The site on this ArsR family transcriptional regulator from Halorubrum is a largely helical stretch of aliphatic and aromatic side chains, bordered by polar and charged ones. A binder has to cover the greasy surface while giving the polar groups partners or leaving them access to water.

Target sequence: MADNAPGGGAWSEQTNSFDRIYTVATTVPRPTSAADISAEAGVSENTTRAHLDCLVKIGVLLKHDRENPTTYEPDPLYTRMQSLRELLNENDHGTLRELRAELEDKIEAWHSEYNVESPELLRERINGSADSESACEIRRDANDWALTRYRLDIVKEAISIYDSLA

Starting minibinder, 67 residues: SERRRELLRMLQNLYQRLQAYKDDDDDGDDGDDFDDADGDDDDDMEEFVDRLMDQAQDLLDFLYDAL

Structure prediction before any mutation:
Amino acid sequence: MADNAPGGGAWSEQTNSFDRIYTVATTVPRPTSAADISAEAGVSENTTRAHLDCLVKIGVLLKHDRENPTTYEPDPLYTRMQSLRELLNENDHGTLRELRAELEDKIEAWHSEYNVESPELLRERINGSADSESACEIRRDANDWALTRYRLDIVKEAISIYDSLA
Amino acid sequence: SERRRELLRMLQNLYQRLQAYKDDDDDGDDGDDFDDADGDDDDDMEEFVDRLMDQAQDLLDFLYDAL
Repeated sequence: MADNAPGGGAWSEQTNSFDRIYTVATTVPRPTSAADISAEAGVSENTTRAHLDCLVKIGVLLKHDRENPTTYEPDPLYTRMQSLRELLNENDHGTLRELRAELEDKIEAWHSEYNVESPELLRERINGSADSESACEIRRDANDWALTRYRLDIVKEAISIYDSLA
Repeated sequence: SERRRELLRMLQNLYQRLQAYKDDDDDGDDGDDFDDADGDDDDDMEEFVDRLMDQAQDLLDFLYDAL
């Protein structure tokens, strides 16, 4: 969570309040309050809540209003749809197959290095070892593995769509 | 093909939400009187919704061709 640093003229000329709210809200790693999103985006709380509620209405965000304070997070269905759309727009069939192979190679490398079946099991290896460089590296690799697995699943879906067209 | 039907349902739901947003916004557009406030953001939201509807329609068209 960074303060809204003064970016000079470039910040004020290149970004609008909606774009800042959208970017912050769709990248939060956990459910986040309107006040925190407002602070990070540098947008008033009233404007922030208005945009967040519209984004919930159209299916971009999920709202958790049984909690105090109310929090927001990206809707996983929306995120997956946008990831799939971007892959299909930016890649052809051959490029997607190359990307699949690259992601599969990364996952195999983690399997071989750590001799575990999943990023969740890799994280469990860090029991009690808090501060070592090794623990930091393992945590980083587990996070990267989980993200790679997620992306590989979407790439496979994109390839499957192309395969259906052929 | 069951994954593809599920994806189609999710995209159709997204498109319907966007359409409903545009329909409700047109009907309820009596209070966007914040001429002195940050009203410029309403134009940006509407443009985002239009772009997202186009994106959703394009993906739906692509998926229907894949059936």

All structures and outcomes here come from computation, with nothing measured by experiment.

The binder has two helices joined by an acidic loop. Helix 1 runs past the target's L84, M81, L77 and I58. Helix 2 stretches from the target's H51 and F18, past Y78, to L88, I161 and L165. Every replacement is in the binder, and each variant is compared with the parent sequence, the best design up to that point.

Here L18N, M45I and D65A are examined. Predicted binding is enhanced. Binder N18 stays against the target's I58, as leucine did, and its amide adds a hydrogen bond to that residue's backbone. Binder I45 keeps the target's F18 but gives up C54, while position 65 still only grazes the target's L165. Binder R17 also finds the backbone of the target's V56 and K57. The new hydrogen bonds may explain the gain, though no replacement is isolated. All three are carried forward.

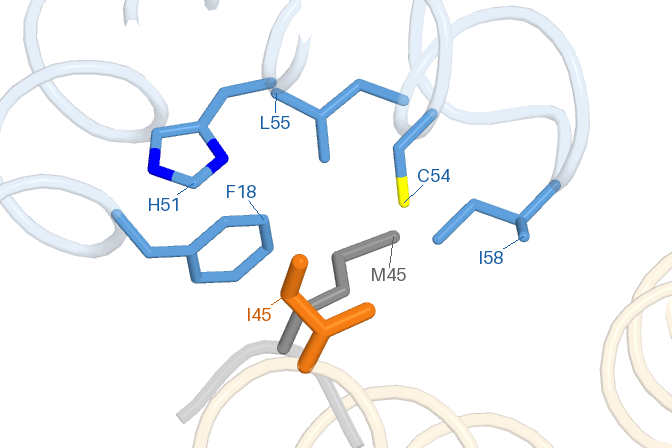
M45I beside the target's F18, H51 and C54, with the old side chain gray, the new one orange and target residues blue. The close-ups each come from a single predicted structure, whose polar contacts are dashed; the description keeps to bonds found in a majority of the models.

Incorporating R4E and L52K is expected to reduce affinity sharply. No reliable complex emerges, so only the parent's contacts offer clues. Binder R4 lies against the target's I161 and hydrogen-bonds to S164, and binder L52 rests on the target's Y78. Reversing one charge and placing another beside an aromatic ring could each be costly.

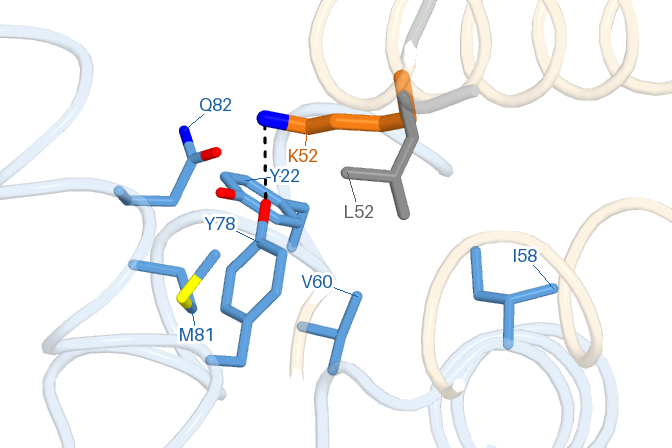
L52K near the target's I58, Y78 and M81.

The interface after D41Q and L59F is predicted to be far less stable, and the binder's placement becomes uncertain. In the parent, binder D41 hydrogen-bonds to the target's S17 and H51, while binder L59 just reaches the target's M81 and L88. Either the altered polar group or the bulkier ring could be responsible.

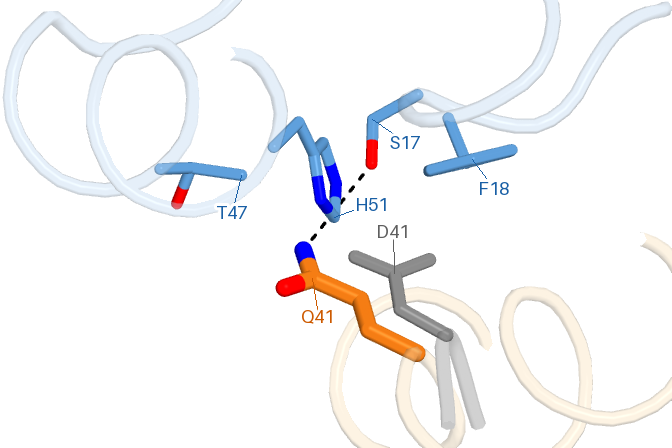
D41Q with the target's S17, F18, T47 and H51.

It is L11I with F48M that is evaluated next, and the result is a much looser predicted binder, without a dependable bound structure. Binder L11 normally meets the target's M81, and binder F48 sits among the target's F18, Y22, I58 and V60. Both new residues remain hydrophobic, which suggests that shape matters at one or both positions.

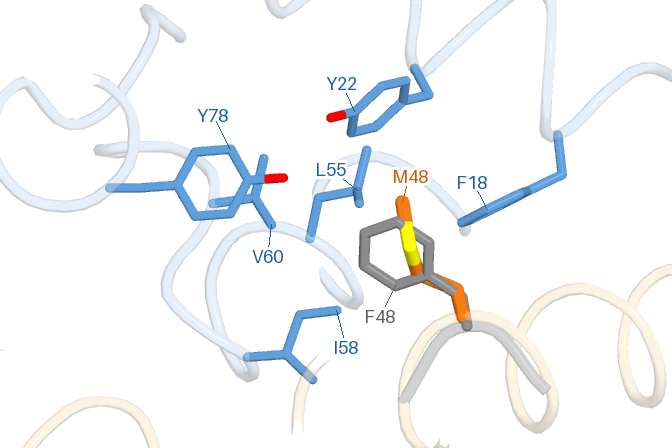
F48M among the target's F18, Y22, I58 and V60.

R4A with Y21Q, compared with the parent sequence, is predicted to reduce affinity greatly. The model cannot settle on a complex. Alanine is probably too short to reach the target's I161, and glutamine lacks the broad ring that binder Y21 lays across the target's C54, K57 and I58.

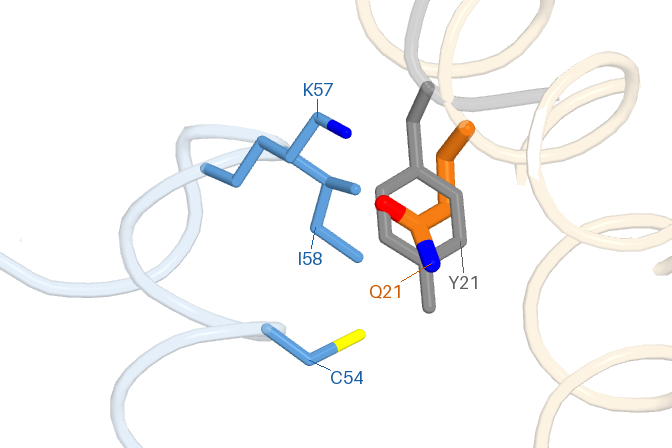
Y21Q beside the target's C54, K57 and I58.

Next come Y21M and L52S. Computed verdict: a large loss, with no trustworthy binding geometry. Methionine keeps position 21 nonpolar, while serine removes most of the side chain that covers the target's Y78. The two effects cannot be separated here.

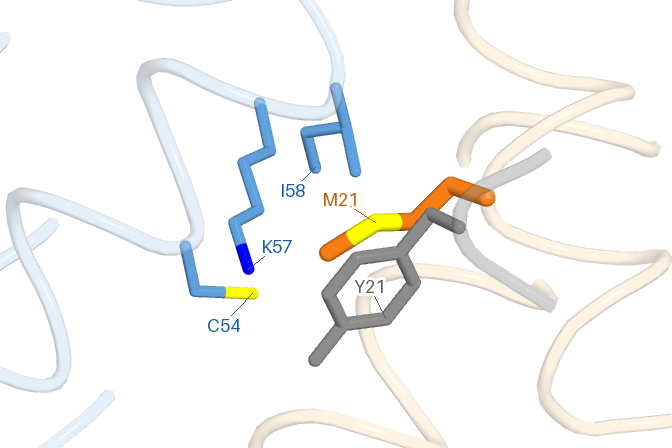
Y21M beside the target's C54, K57 and I58.

Here L11K, D35Q and A65L are examined. Predicted binding is greatly diminished, and the binder finds no clear position. In the parent, binder D35 and A65 only skim the target. That makes the lysine the likeliest cause, since it puts a charge where leucine meets the target's nonpolar M81.

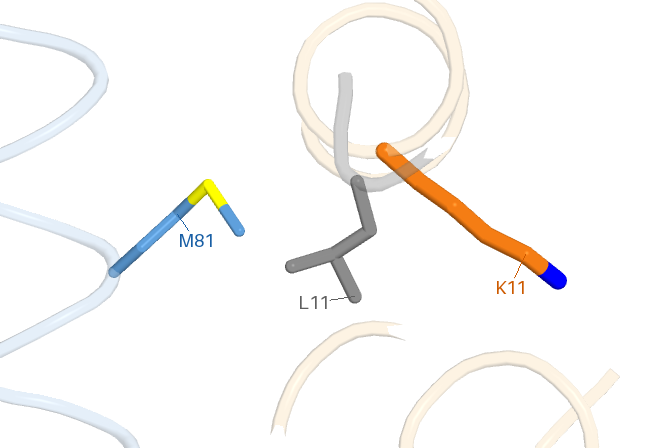
L11K beside the target's M81.

Incorporating Y21H and Q55L is expected to lower affinity steeply, and the modelled complex is unreliable. Histidine offers the target's I58 a smaller, more polar ring. Leucine cannot make the hydrogen bond from binder Q55 to the target's Q82, and it sits beside the target's charged R85. Either may contribute.

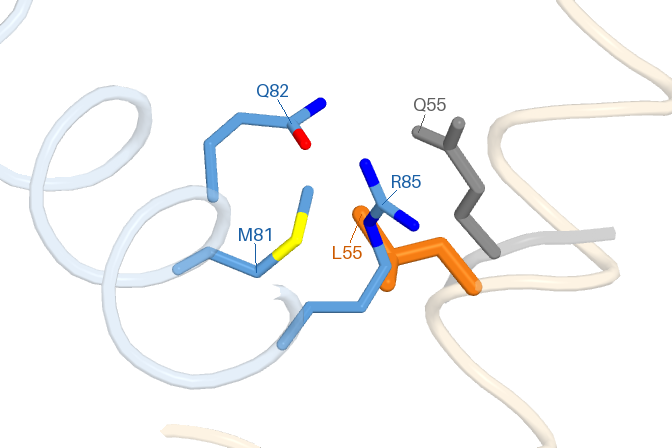
Q55L, laid onto the parent's pose, near the target's M81, Q82 and R85.

The interface after R4I, M10Y and R17K is predicted to be more stable. Binder M10 lay against the target's L77; tyrosine extends the contact to Y78 and M81 and hydrogen-bonds to the backbone of the target's G59. Binder I4 keeps the target's I161 but loses the bond to S164. Binder K17 trades arginine's backbone hydrogen bonds for contact with the target's I58. Tyrosine's combination of a nonpolar face and a polar tip plausibly offsets these losses, though the credit belongs to the set. This variant becomes the parent sequence.

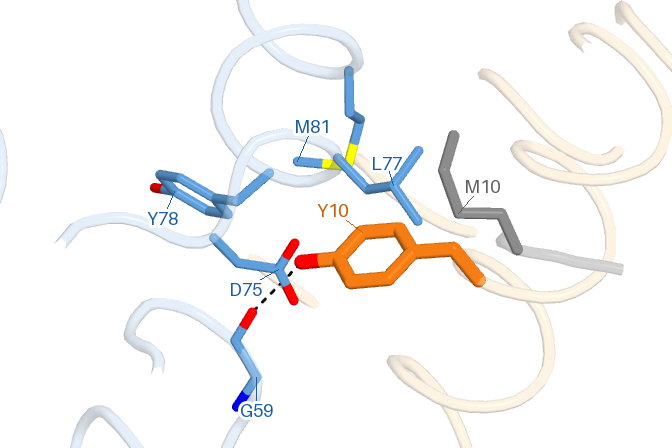
M10Y among the target's G59, L77, Y78 and M81.

It is L7V with D36N that is evaluated now, and the binder is predicted to be far looser than its parent. The shorter valine leaves the target's M81 and only brushes E157. In the binder's loop, N36 loses aspartate's hydrogen bonds to the target's S44 and T47. Binder K17 and Y21 also slip off the target's I58, suggesting a wider shift of helix 1.

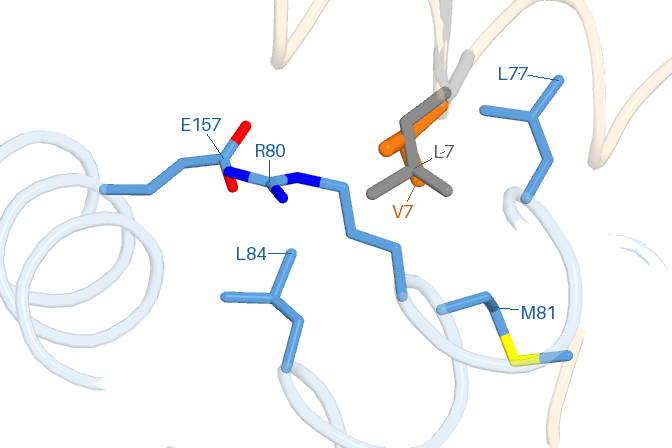
L7V near the target's M81, L84 and E157.

Y10F, K17R and Q55N together are predicted to reduce affinity substantially. Binder F10 keeps the ring contacts but has no hydroxyl for the backbone of the target's G59. Binder R17 makes only glancing contact around the target's I58, and the shorter N55 loses the target's Q82. The missing hydrogen bonds are a reasonable explanation, although neither is tested alone.

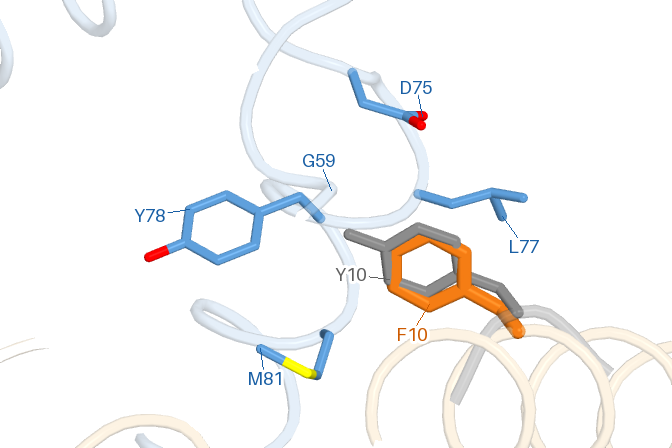
Y10F among the target's G59, L77, Y78 and M81.

Next come L14T, Q55N and F62W. Computed verdict: a heavy loss. Threonine gives up binder L14's contacts with the target's G59 and M81, and N55 again misses the target's Q82. Binder W62 gains a hydrogen bond to the target's N89 but leaves I161, while binder A66 comes away from the target's L165. The new bond apparently cannot pay for the lost nonpolar contact.

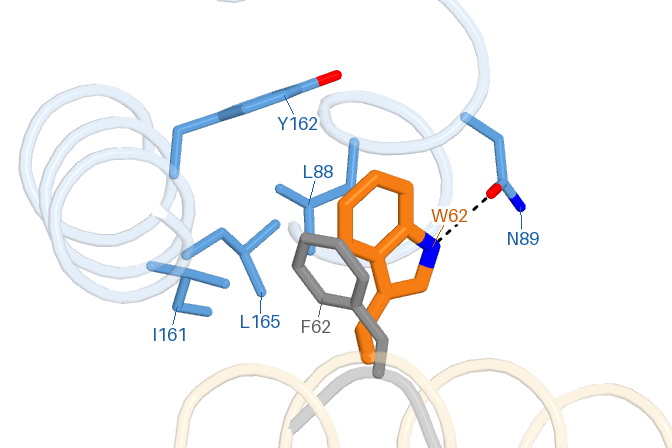
F62W with the target's L88, N89, I161, Y162 and L165.

Here R3Q, E6I and F62S are examined. Predicted binding is strongly diminished. Binder Q3 removes a positive charge near the target's R80, and I6 touches the target's L77 as glutamate did. Binder S62, however, largely vacates the space that phenylalanine fills among the target's L88, I161, Y162 and L165, which probably dominates the result.

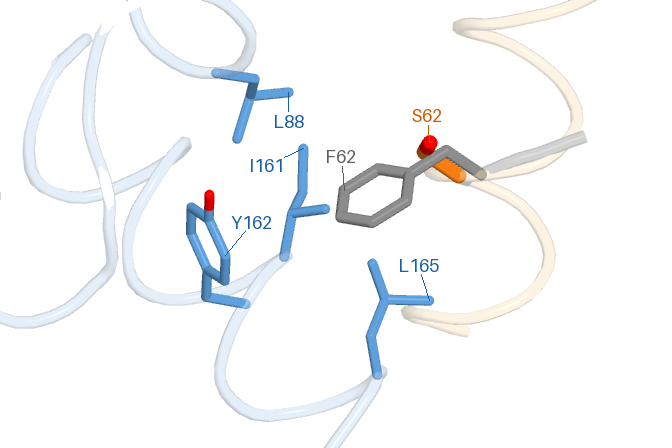
F62S among the target's L88, I161, Y162 and L165.

Incorporating E6H, I45P and F62P is expected to cut affinity severely, and no credible complex forms in the model. Histidine alters the contact with the target's L77. The prolines replace side chains that meet the target's F18 and the patch around L88, and they probably distort helix 2, since proline cannot donate a backbone hydrogen bond.

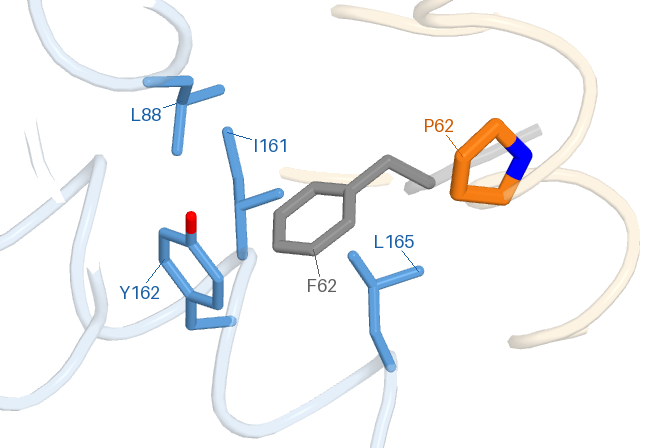
F62P among the target's L88, I161, Y162 and L165.

The interface after E6D, F34K and Q55D is predicted to be much less stable. The shorter D6 hardly reaches the target's L77, and binder position 34 has no lasting contact before or after. Binder D55 keeps the bond to the target's Q82 and even adds a salt bridge to R85. These contacts do not readily explain so large a drop.

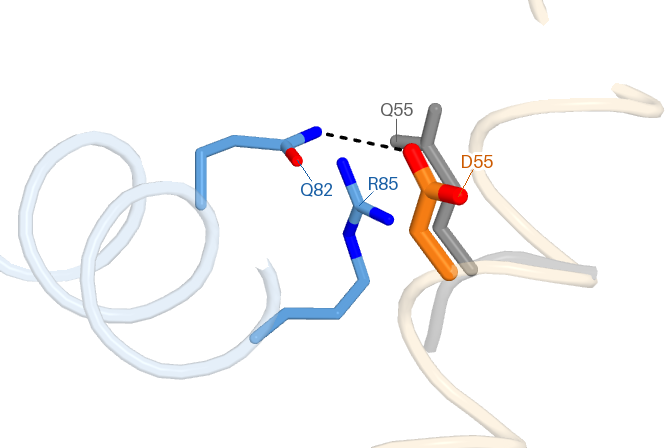
Q55D beside the target's Q82 and R85.

It is Y21M with D41Q that is evaluated here, and predicted binding is about as tight as the parent's. Binder M21 keeps the target's K57 and I58 but loses C54, and Q41 gives up the hydrogen bonds to the target's S17 and H51. Both replacements appeared in much weaker predicted binders, so their partners or the older parent may account for those results. The parent sequence is retained.

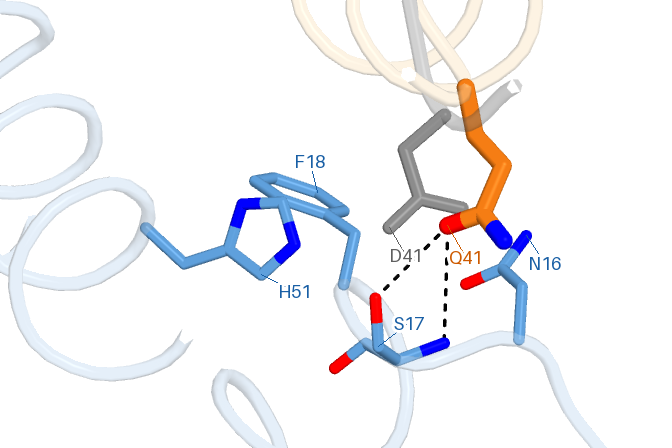
D41Q with the target's N16, S17, F18 and H51.

L52S with A56F, compared with the parent sequence, is predicted to enhance affinity. Binder S52 nearly lets go of the target's Y78, but F56 lies against the target's Y78 and M81, where alanine made no steady contact. The ring, one helical turn along, seems to take over leucine's role, which could explain why L52S fared poorly in a variant lacking it. Binder R3 also gains a salt bridge to the target's E157, while Q55 loses its bond to the target's Q82. Both replacements are kept.

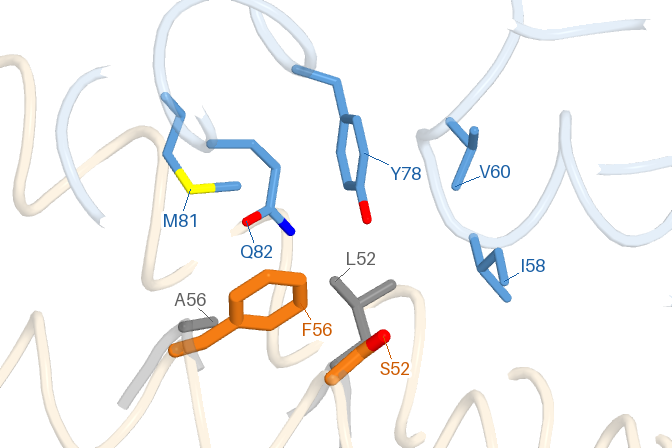
L52S and A56F near the target's I58, Y78, M81 and Q82.

That variant is the best overall, with a confidently modelled interface and far better predicted binding than the start. It carries R4I, M10Y, R17K, L18N, M45I, L52S, A56F and D65A.

Final sequence: SERIRELLRYLQNLYQKNQAYKDDDDDGDDGDDFDDADGDDDDDIEEFVDRSMDQFQDLLDFLYAAL

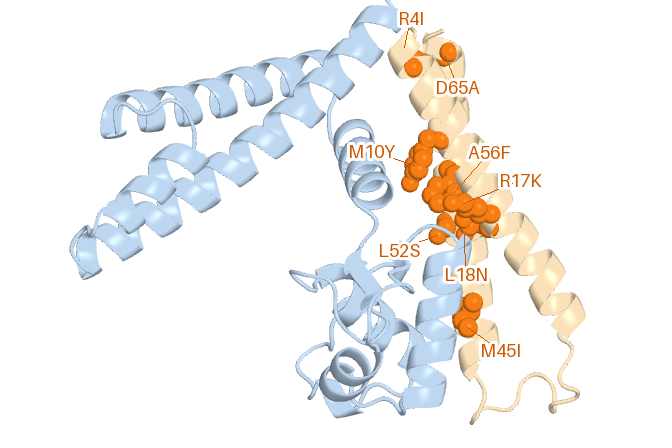
The whole final complex, with the target pale blue, the binder pale orange and side chains that differ from the start as orange spheres.

The predictions, all drawn from combined replacements, favor a continuous nonpolar face anchored by aromatic rings. Binder F48 fills the target's F18, Y22, I58 and V60 patch, F62 covers the target's L88, I161, Y162 and L165, and F56 meets the target's Y78 and M81. Leucines at binder positions 7, 11 and 14 support helix 1. Binder Y10 and N18 suit the rim, where they combine side-chain contact with hydrogen bonds to the target's backbone. Positions 21 and 41 can tolerate methionine and glutamine, and position 52 can be small when 56 is aromatic.

The predictions argue against shrinking or reshaping the aromatic anchors, shortening the helix 1 leucines, placing charge against the target's M81 or Y78, and putting proline in helix 2. An extra hydrogen bond or salt bridge is no guarantee of better predicted binding, especially when nonpolar contact is lost alongside it.